Side-chain replacements in a minibinder against a Bacillaceae HIT family hydrolase

The starting design was an 81-residue minibinder whose first strand lay along a strand of its target, a HIT family hydrolase from Bacillaceae. All structures and all changes in binding described here came from computation, and none was checked by experiment.

Target sequence: MKNCLGCRLANDEENVYIIYENEHVTCLLDHDPHHAGHTLILPKKHKEEVTELDEEESLSVMRASQLVARTIHALFEPNGVTICQNGGIYNELTHYHMHVIPRNEESDQFGAMFYGHAQVDEPSESLEETHEKMKTYITRLLE

Starting design: MITEKEFLKEIKEYAKENGLIFSIHSFFSGDPDSPNFFVALKVLFRDEDDNPLFWVVYDLKKKEAYVFDDLEELNEFLKSQ

Modelled complex:
Amino acid sequence: MKNCLGCRLANDEENVYIIYENEHVTCLLDHDPHHAGHTLILPKKHKEEVTELDEEESLSVMRASQLVARTIHALFEPNGVTICQNGGIYNELTHYHMHVIPRNEESDQFGAMFYGHAQVDEPSESLEETHEKMKTYITRLLE
Amino acid sequence: MITEKEFLKEIKEYAKENGLIFSIHSFFSGDPDSPNFFVALKVLFRDEDDNPLFWVVYDLKKKEAYVFDDLEELNEFLKSQ
């Protein structure tokens, strides 16, 4: 839908850092990441709630999350990865998307992930650097 | 048949010669374990106002490039792979 920002993000109508795409989903870097490698996974079709995903979309989202998490572990060696999604009024984009978030003990506080950005130091690398590393890793892994 | 290195060089030179911006990422289709698994570089050229102009798809296995100036045709091509 052209009025949906999420549809535009997933379908070449916005200038975004895409690290993976298949026929069902687009994976792109969060513009305001909690940590380098923070990724959003969007279905290409307009879906709002997780319950609206069909079988192929559900499989593609989950498989993409596995790929992204594997890439994060390989490139950033985080203490762990949080995977989450918001629904209803808490999904400000309205368009369904899954977050895949690297977690590090030093920058993570109890509850910080649920109250917005923690007040932490600036990321150690730029979005352009993260984009190049992740998209290249994924391409070489899957070719 | 064009190598990935030659392809990327041509993309960069074309963008510079024509004052265009571009982005590149990979597109995948099908079962990774299938011989029919499709792996490509998807290039999007934009004008200075970030309007999409055209796409180039480089098939990493066949080492062939295809050009599209229509998003619907691009998406039909990608779905057919």

The binder's Phe28 formed a backbone hydrogen bond with target Glu21 and rested against target Tyr20, Ile138 and Leu142. Nearby, the binder's Ser26 hydrogen-bonded to Thr139 of a target helix, and its Glu4 formed a salt bridge with target Arg140. The binder's second strand faced a polar region, where its Lys42 paired with target Asp12 and Glu21, and its Arg46 reached target Glu14 and Asn15. Each design below was made from, and compared with, the best design up to that point, termed the baseline. Replacements always refer to the binder.

(1) Phe28Gln with Leu44Ala was predicted to impair binding severely. No reliable complex was obtained, so the new contacts were unknown. Phe28 had occupied a hydrophobic patch formed by target Tyr20, Ile138 and Leu142, whereas Leu44 only grazed target Asp12. Glutamine may have suited that patch poorly, or alanine may have weakened the binder's own strand. The starting design remained the baseline.

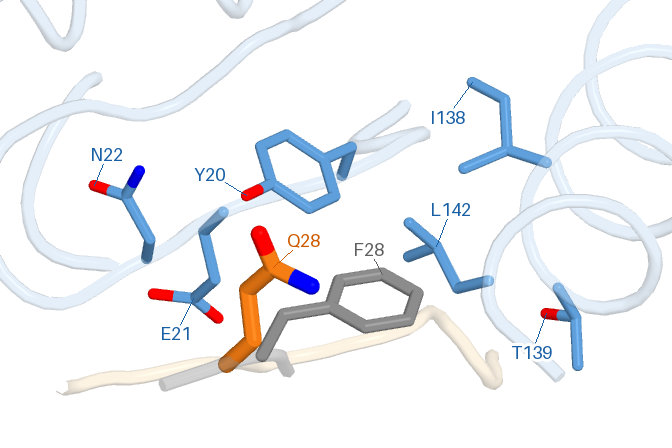
Phe28Gln beside target Tyr20, Glu21, Ile138 and Leu142, with the old side chain gray, the new one orange and target residues blue. These views use one predicted model apiece and draw its polar contacts as dashes; the description keeps to bonds found in a majority of the models.

(2) With His25Arg, Phe27Tyr and Leu71Lys, predicted affinity was higher. His25 had touched target Ile18 and hydrogen-bonded to Glu21; arginine formed salt bridges with target Asp12 and Glu21 and lay across Ile18 and Ile19. Its long, positively charged side chain appeared well matched to acids bordering a hydrophobic surface. Tyr27 stayed against target Glu21 and Asn22 and added a hydrogen bond to the Glu23 backbone. Lys71 bonded to the backbone of target Asn11, which leucine had scarcely reached. The binder's Ser26 also gained backbone pairing with target Ile19, although its Ser29 lost a bond to target Glu23. The individual contributions were not separable, and all three replacements entered the baseline.

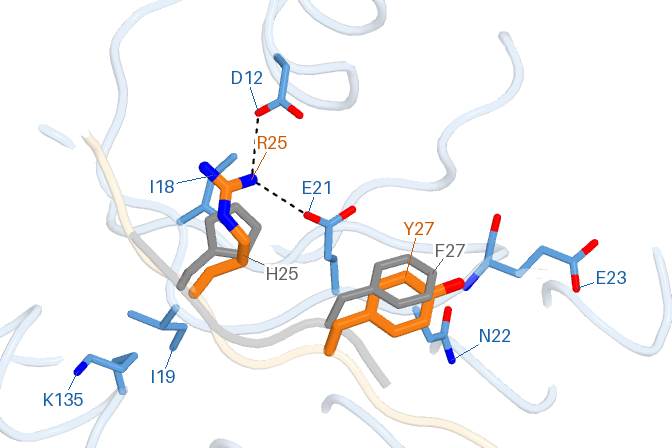
His25Arg and Phe27Tyr with target Asp12, Ile18, Ile19, Glu21, Asn22 and Glu23.

(3) Tyr27Pro, Phe37Met and Lys79Thr were together predicted to be very harmful, and the binder could not be placed reliably. Tyr27 and Lys79 had both contacted target Glu23, and Phe37 had leaned on target Leu142. Proline lacks an amide hydrogen and restricts the backbone, so it may have distorted the pairing strand, though the other replacements could have contributed. The baseline was retained.

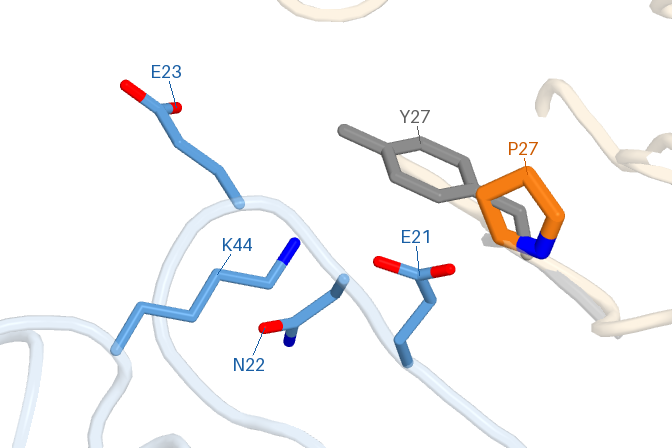
Tyr27Pro, overlaid on the baseline pose, near target Glu21, Asn22, Glu23 and Lys44.

(4) For Phe37Thr with Trp55Lys, the predicted effect was strongly negative. Threonine did not maintain the contact that Phe37 had made with target Leu142. Lys55 formed a salt bridge with target Asp12 where tryptophan had offered a hydrogen bond, but the binder's Tyr27 and Lys71 lost their bonds to the target backbone. The new charge pair apparently could not compensate for removing two large aromatic side chains, and neither replacement was kept.

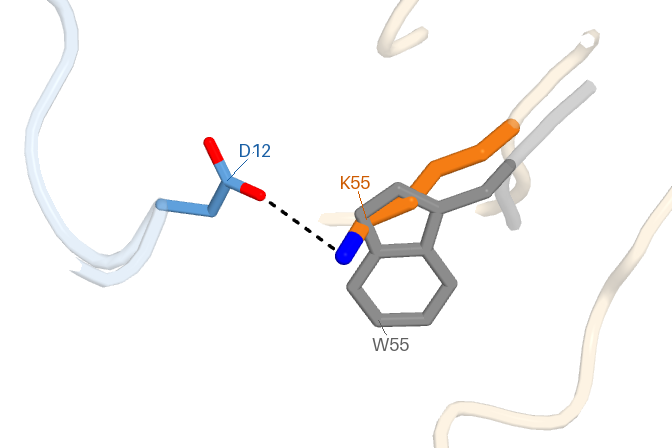
Trp55Lys next to target Asp12.

(5) Glu4Phe and Arg46Lys were predicted to destabilize the complex greatly, leaving no dependable binding geometry. Phenylalanine could not reproduce the salt bridge from Glu4 to target Arg140. Arg46 had hydrogen-bonded to the backbone of target Asp12 and Glu14, an arrangement that its broad guanidinium group probably served better than a lysine amine could. The baseline was unchanged.

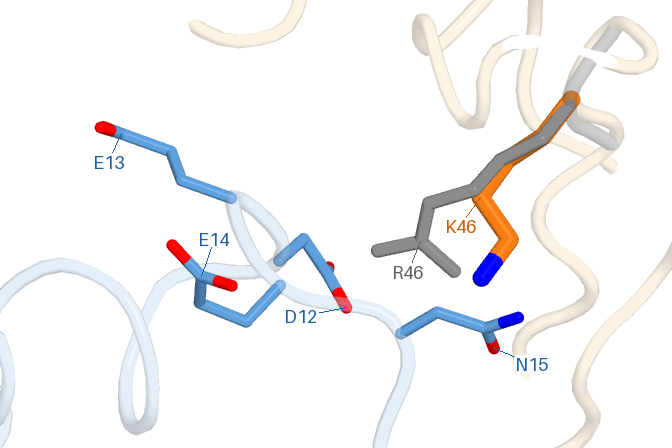
Arg46Lys, overlaid on the baseline pose, beside target Asp12, Glu13, Glu14 and Asn15.

(6) Predicted affinity was much lower with Ser26Ala, Arg46Lys and Asp50Glu. Ala26 preserved the backbone pairing with target Ile19 and Glu21, but lost serine's hydrogen bonds to target Lys135 and Thr139 and supplied nothing in exchange. Lys46 only brushed target Glu14 and Asn15, without arginine's bonds to the loop backbone. Glu50 still bonded to target Asn15 but no longer sat against it, and the binder's Lys42 lost its salt bridge with target Asp12. Even these conservative replacements seemed to loosen the hold on both helix and loop, and they were discarded.

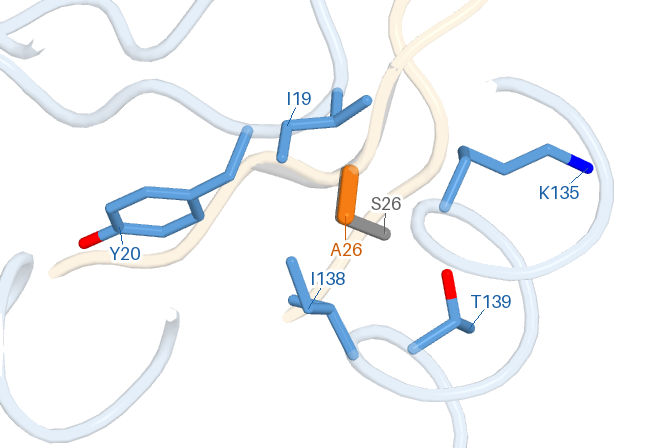
Ser26Ala among target Ile19, Tyr20, Lys135, Ile138 and Thr139.

(7) Glu4Asp with Arg25His was predicted to impair binding substantially. The shorter aspartate did not reach target Arg140. Histidine returned to its original contacts with target Ile18 and Glu21, giving up arginine's salt bridges, and the binder's Ser26 lost its backbone pairing with target Ile19. This reversal suggested that Arg25 helped seat the strand, although its effect was confounded with that of Asp4. The baseline stood.

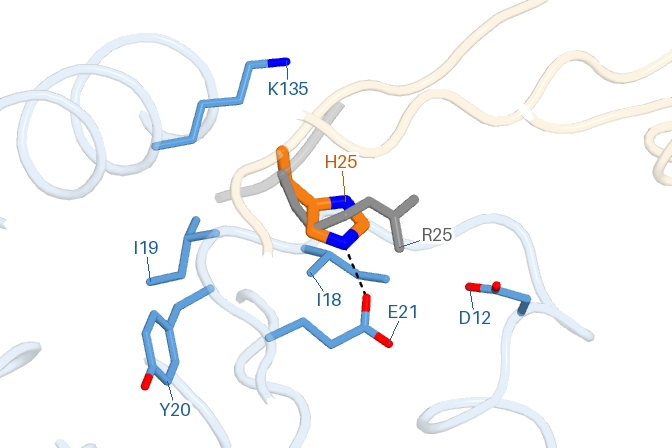
Arg25His with target Asp12, Ile18, Ile19, Tyr20 and Glu21.

(8) The pair Glu4Tyr and Arg46Ser had a large negative predicted effect. Tyr4 skimmed target Lys135, Thr136 and Thr139 instead of pairing with Arg140. Ser46 made no persistent contact, presumably because it was too short to reach the target loop from Asp12 to Asn15. Extra contact between the binder's Arg25 and target Tyr20 accompanied these losses, but the design was not carried forward.

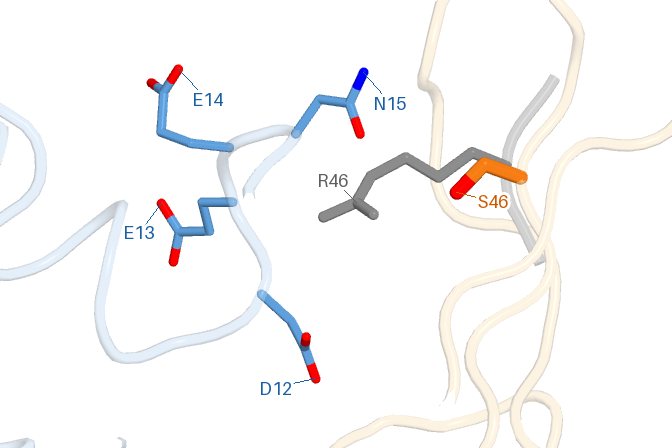
Arg46Ser facing target Asp12, Glu13, Glu14 and Asn15.

(9) Phe37Ile and Leu44Arg were predicted to be highly harmful, and no credible complex emerged. Phe37 had covered target Leu142, and Leu44 had lain against target Asp12. Arginine might seem a natural partner for that acid, but it may have crowded the binder's neighbouring Lys42 and Arg46. Equally, branched isoleucine may have been a poor substitute for a flat ring. Both were dropped.

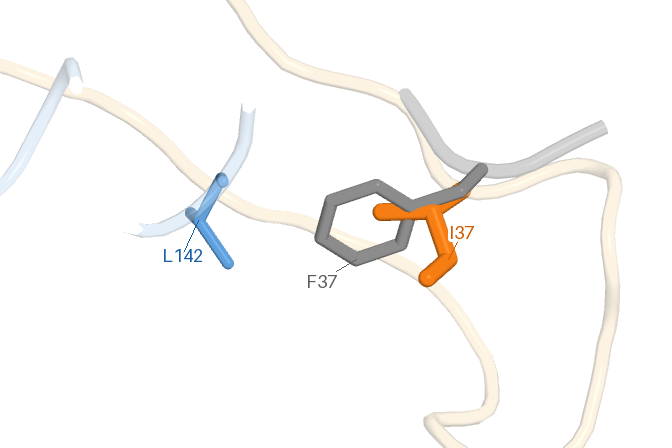
Isoleucine from Phe37Ile, overlaid on the baseline pose, near target Leu142.

(10) Combining Glu4Arg, Ile24Thr and Ser26Arg was predicted to destabilize the complex severely. The position of the binder became uncertain. All three original residues had faced the same target helix: Glu4 at Arg140, Ile24 at His131 and Lys135, and Ser26 at Lys135 and Thr139. Arginine was probably too bulky for the space at position 26, and the added positive charges may have been repelled by target Lys135 and Arg140. The baseline was kept.

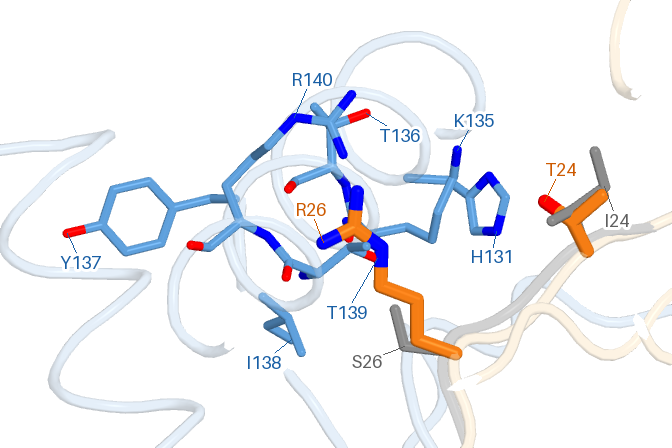
Ser26Arg and Ile24Thr, overlaid on the baseline pose, along target His131, Lys135, Ile138, Thr139 and Arg140.

(11) Ile24His, Lys42Tyr and Asp50Ile gave a far lower predicted affinity, with no well-defined placement on the target. Tyrosine removed the charge through which Lys42 had bridged target Asp12 and Glu21. Isoleucine could not provide the side-chain hydrogen bond from Asp50 to target Asn15, and histidine altered the surface resting on target Lys135. Any of these could have been responsible, and none was adopted.

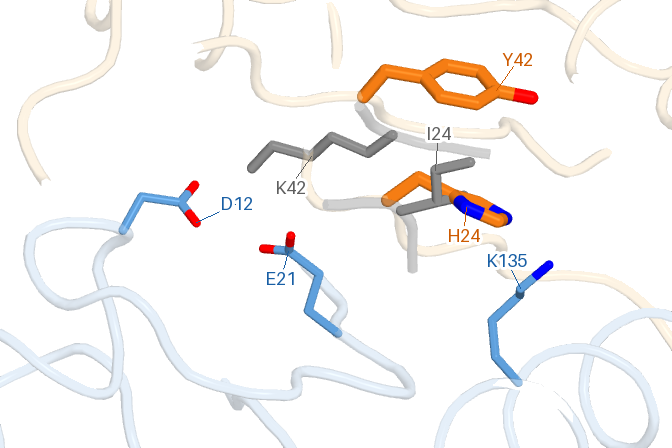
Ile24His and Lys42Tyr, overlaid on the baseline pose, with target Asp12, Glu21 and Lys135.

(12) Ile21Lys with Ser26Val was predicted to improve binding. Lys21, like the isoleucine before it, made only glancing contact with target Asn15. Val26 retained the backbone pairing with target Ile19 and Glu21, and exchanged serine's hydrogen bonds for close packing against target Lys135, Ile138 and Thr139. Valine favors strands and seemed to fill a space for which alanine had been too small and arginine too large. The contacts thus pointed to Val26, although it was not tested alone. This design became the baseline.

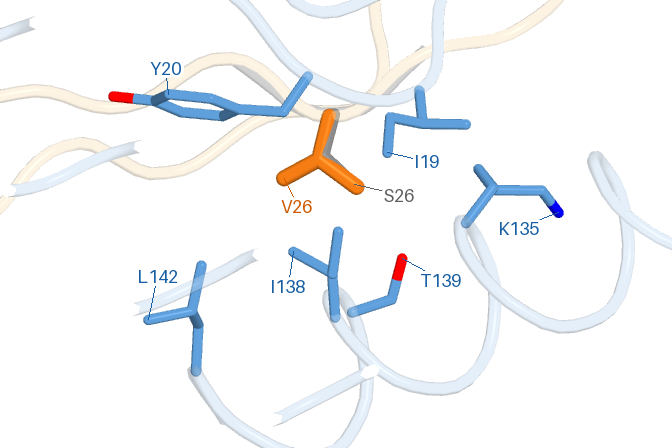
Ser26Val among target Ile19, Tyr20, Lys135, Ile138, Thr139 and Leu142.

(13) The predicted effect of Ile24Val with Asp31Ile was negative. Val24 kept the backbone bond to target His131 and the contact with Lys135, while Ile31 came marginally within reach of target Arg63, where aspartate had made no lasting contact. The binder's Phe28 lost a backbone hydrogen bond to target Tyr20. These small differences did not clearly explain the outcome, and the baseline was unchanged.

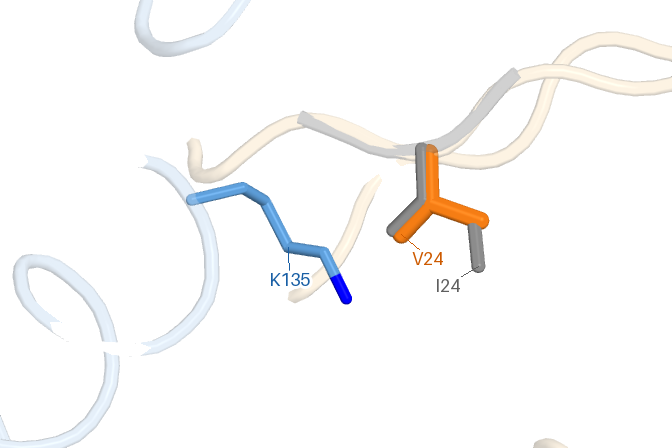
Ile24Val against target Lys135.

(14) Glu4Val, Arg25Lys and Phe28Trp were predicted to impair binding greatly, and yielded no trustworthy arrangement. Valine removed the acid that had paired with target Arg140. Lysine conserved the charge of Arg25, but perhaps not its ability to span target Asp12 and Glu21. Tryptophan may have overfilled the site of Phe28 among target Tyr20, Leu67 and Leu142. The set was rejected.

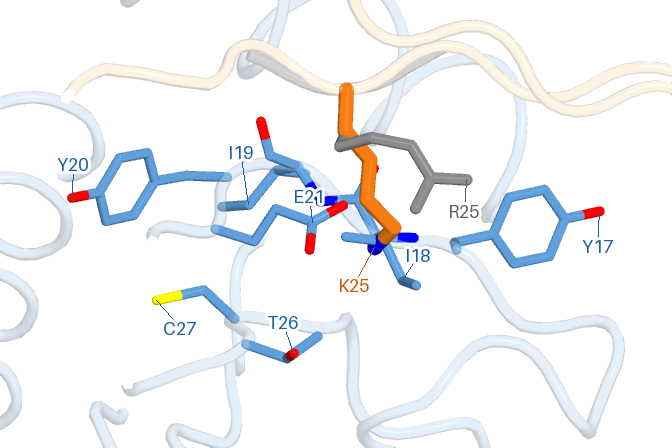
Arg25Lys, overlaid on the baseline pose, near target Ile18, Ile19, Tyr20 and Glu21.

(15) A major destabilization of the complex was predicted for Lys21Arg, Arg25Gln and Lys71Arg. New contacts could not be assigned with confidence. Lys21 had hardly met the target, and Lys71 had bonded to the backbone of target Asn11; both positions stayed positive. Neutral glutamine, however, could not form the salt bridges of Arg25 with target Asp12 and Glu21, making it the likeliest cause. The baseline remained in place.

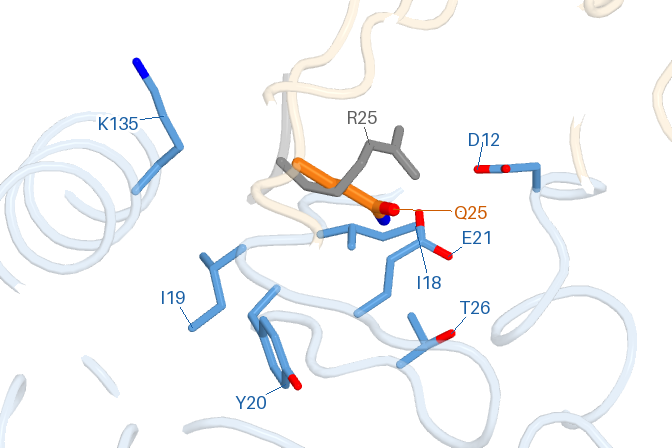
Arg25Gln, overlaid on the baseline pose, beside target Asp12, Ile18, Ile19 and Glu21.

(16) Glu4Lys with Phe28Lys was predicted to be harmless, leaving binding about the same. Lys4 gave up the salt bridge with target Arg140 but formed one with target Glu143, whose charge had opposed Glu4. Lys28 kept the backbone bond to target Glu21 and contact with Leu142, presumably through its aliphatic stem, while losing Tyr20 and Leu67. The binder's Gly30 gained backbone bonds to target Asn22 and Glu23, and its Asp31 paired with target Arg63. These gains may have offset the losses, so neither original side chain appeared indispensable. With no predicted advantage, the design did not displace the baseline.

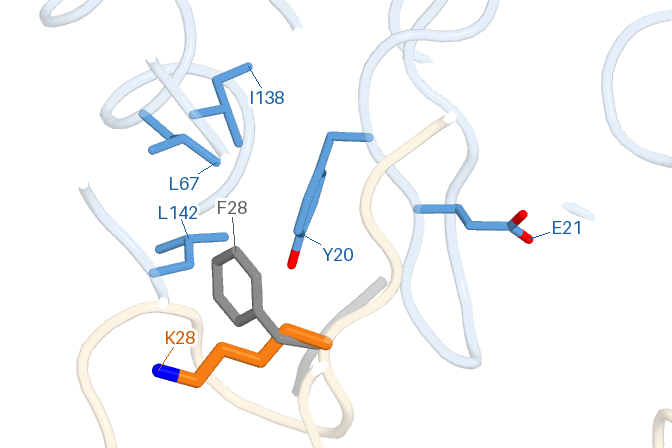
Phe28Lys with target Tyr20, Glu21, Leu67, Ile138 and Leu142.

(17) Lys21Arg and Arg25Leu lowered predicted affinity sharply, and no convincing complex formed. Leucine could in principle have covered target Ile18 and Ile19 as Arg25 had, but offered no charge to target Asp12 and Glu21. Because position 21 was peripheral, the loss of Arg25 was the more plausible explanation, though Lys21Arg had also been present in design 15. Neither replacement was retained.

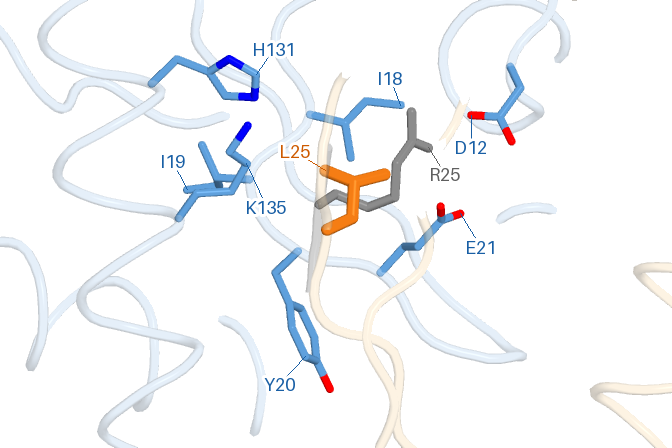
Arg25Leu, overlaid on the baseline pose, near target Asp12, Ile18, Ile19 and Glu21.

(18) Lys42Asn, Leu44Phe and Asp50Asn were predicted to be very harmful, and the binding geometry was left unresolved. Asn42 lacked the length and charge with which lysine had engaged target Asp12 and Glu21. Phe44 introduced a bulkier group where leucine had met target Asp12, while Asn50 could in principle still have bonded to target Asn15. Loss of the lysine was a plausible but unisolated cause, and the baseline was kept.

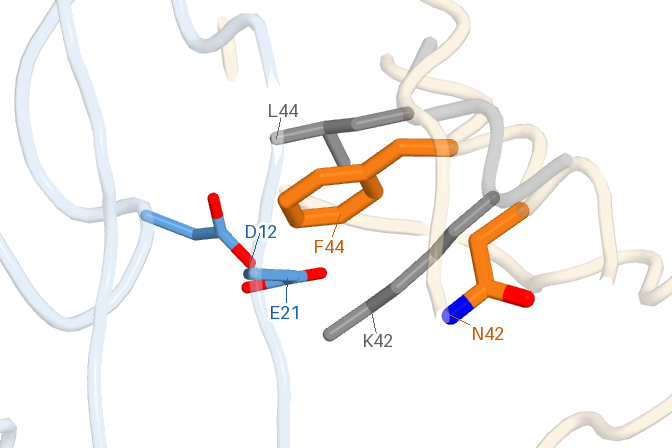
Lys42Asn and Leu44Phe with target Asp12 and Glu21.

The best design overall was design 12, which carried Ile21Lys, His25Arg, Ser26Val, Phe27Tyr and Leu71Lys. Its interface was modelled with confidence, and its predicted affinity was much higher than that of the starting design.

Final design: MITEKEFLKEIKEYAKENGLKFSIRVYFSGDPDSPNFFVALKVLFRDEDDNPLFWVVYDLKKKEAYVFDDKEELNEFLKSQ

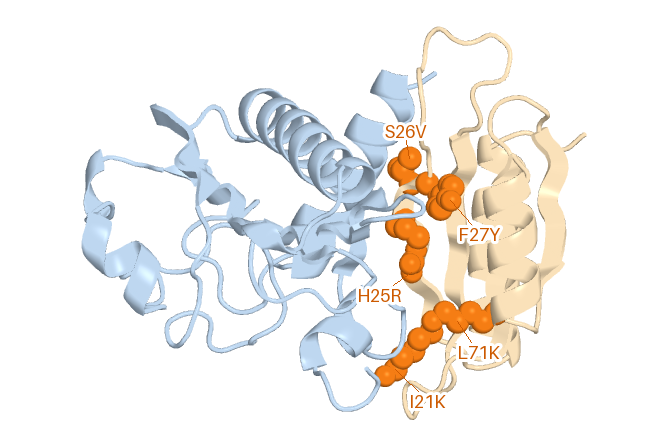
The final complex, with the target pale blue, the binder pale orange and side chains that differ from the start shown as orange spheres.

The predictions favored a binder whose residues 24 to 28 ran along the target strand and paired with the backbone of target Ile19 and Glu21. Along this segment, they favored isoleucine at 24 against target Lys135, arginine at 25 spanning target Asp12 and Glu21, a compact hydrophobic side chain such as valine at 26 against target Ile138 and Thr139, and tyrosine at 27 reaching target Glu23. Around it, the preferred binder residues were Phe28 and Phe37 over target Leu142, Lys42 at the acidic pair, Leu44 beside target Asp12, and Arg46, Asp50 and Lys71 on the target loop from Asn11 to Asn15. Position 4 appeared to need a long charged side chain able to reach either target Arg140 or Glu143; lysine was tolerated there and at 28 when introduced together.

The predictions argued against replacing the binder's Arg25, Phe37, Lys42 or Arg46, even conservatively where that was tried, and against proline in the pairing strand or alanine or arginine at 26. Since every design combined replacements, these position-by-position preferences remained inferences. Overall, the modelled target favored an intact strand pairing, with long positive side chains toward its acids and closely fitted hydrophobic ones toward its helix.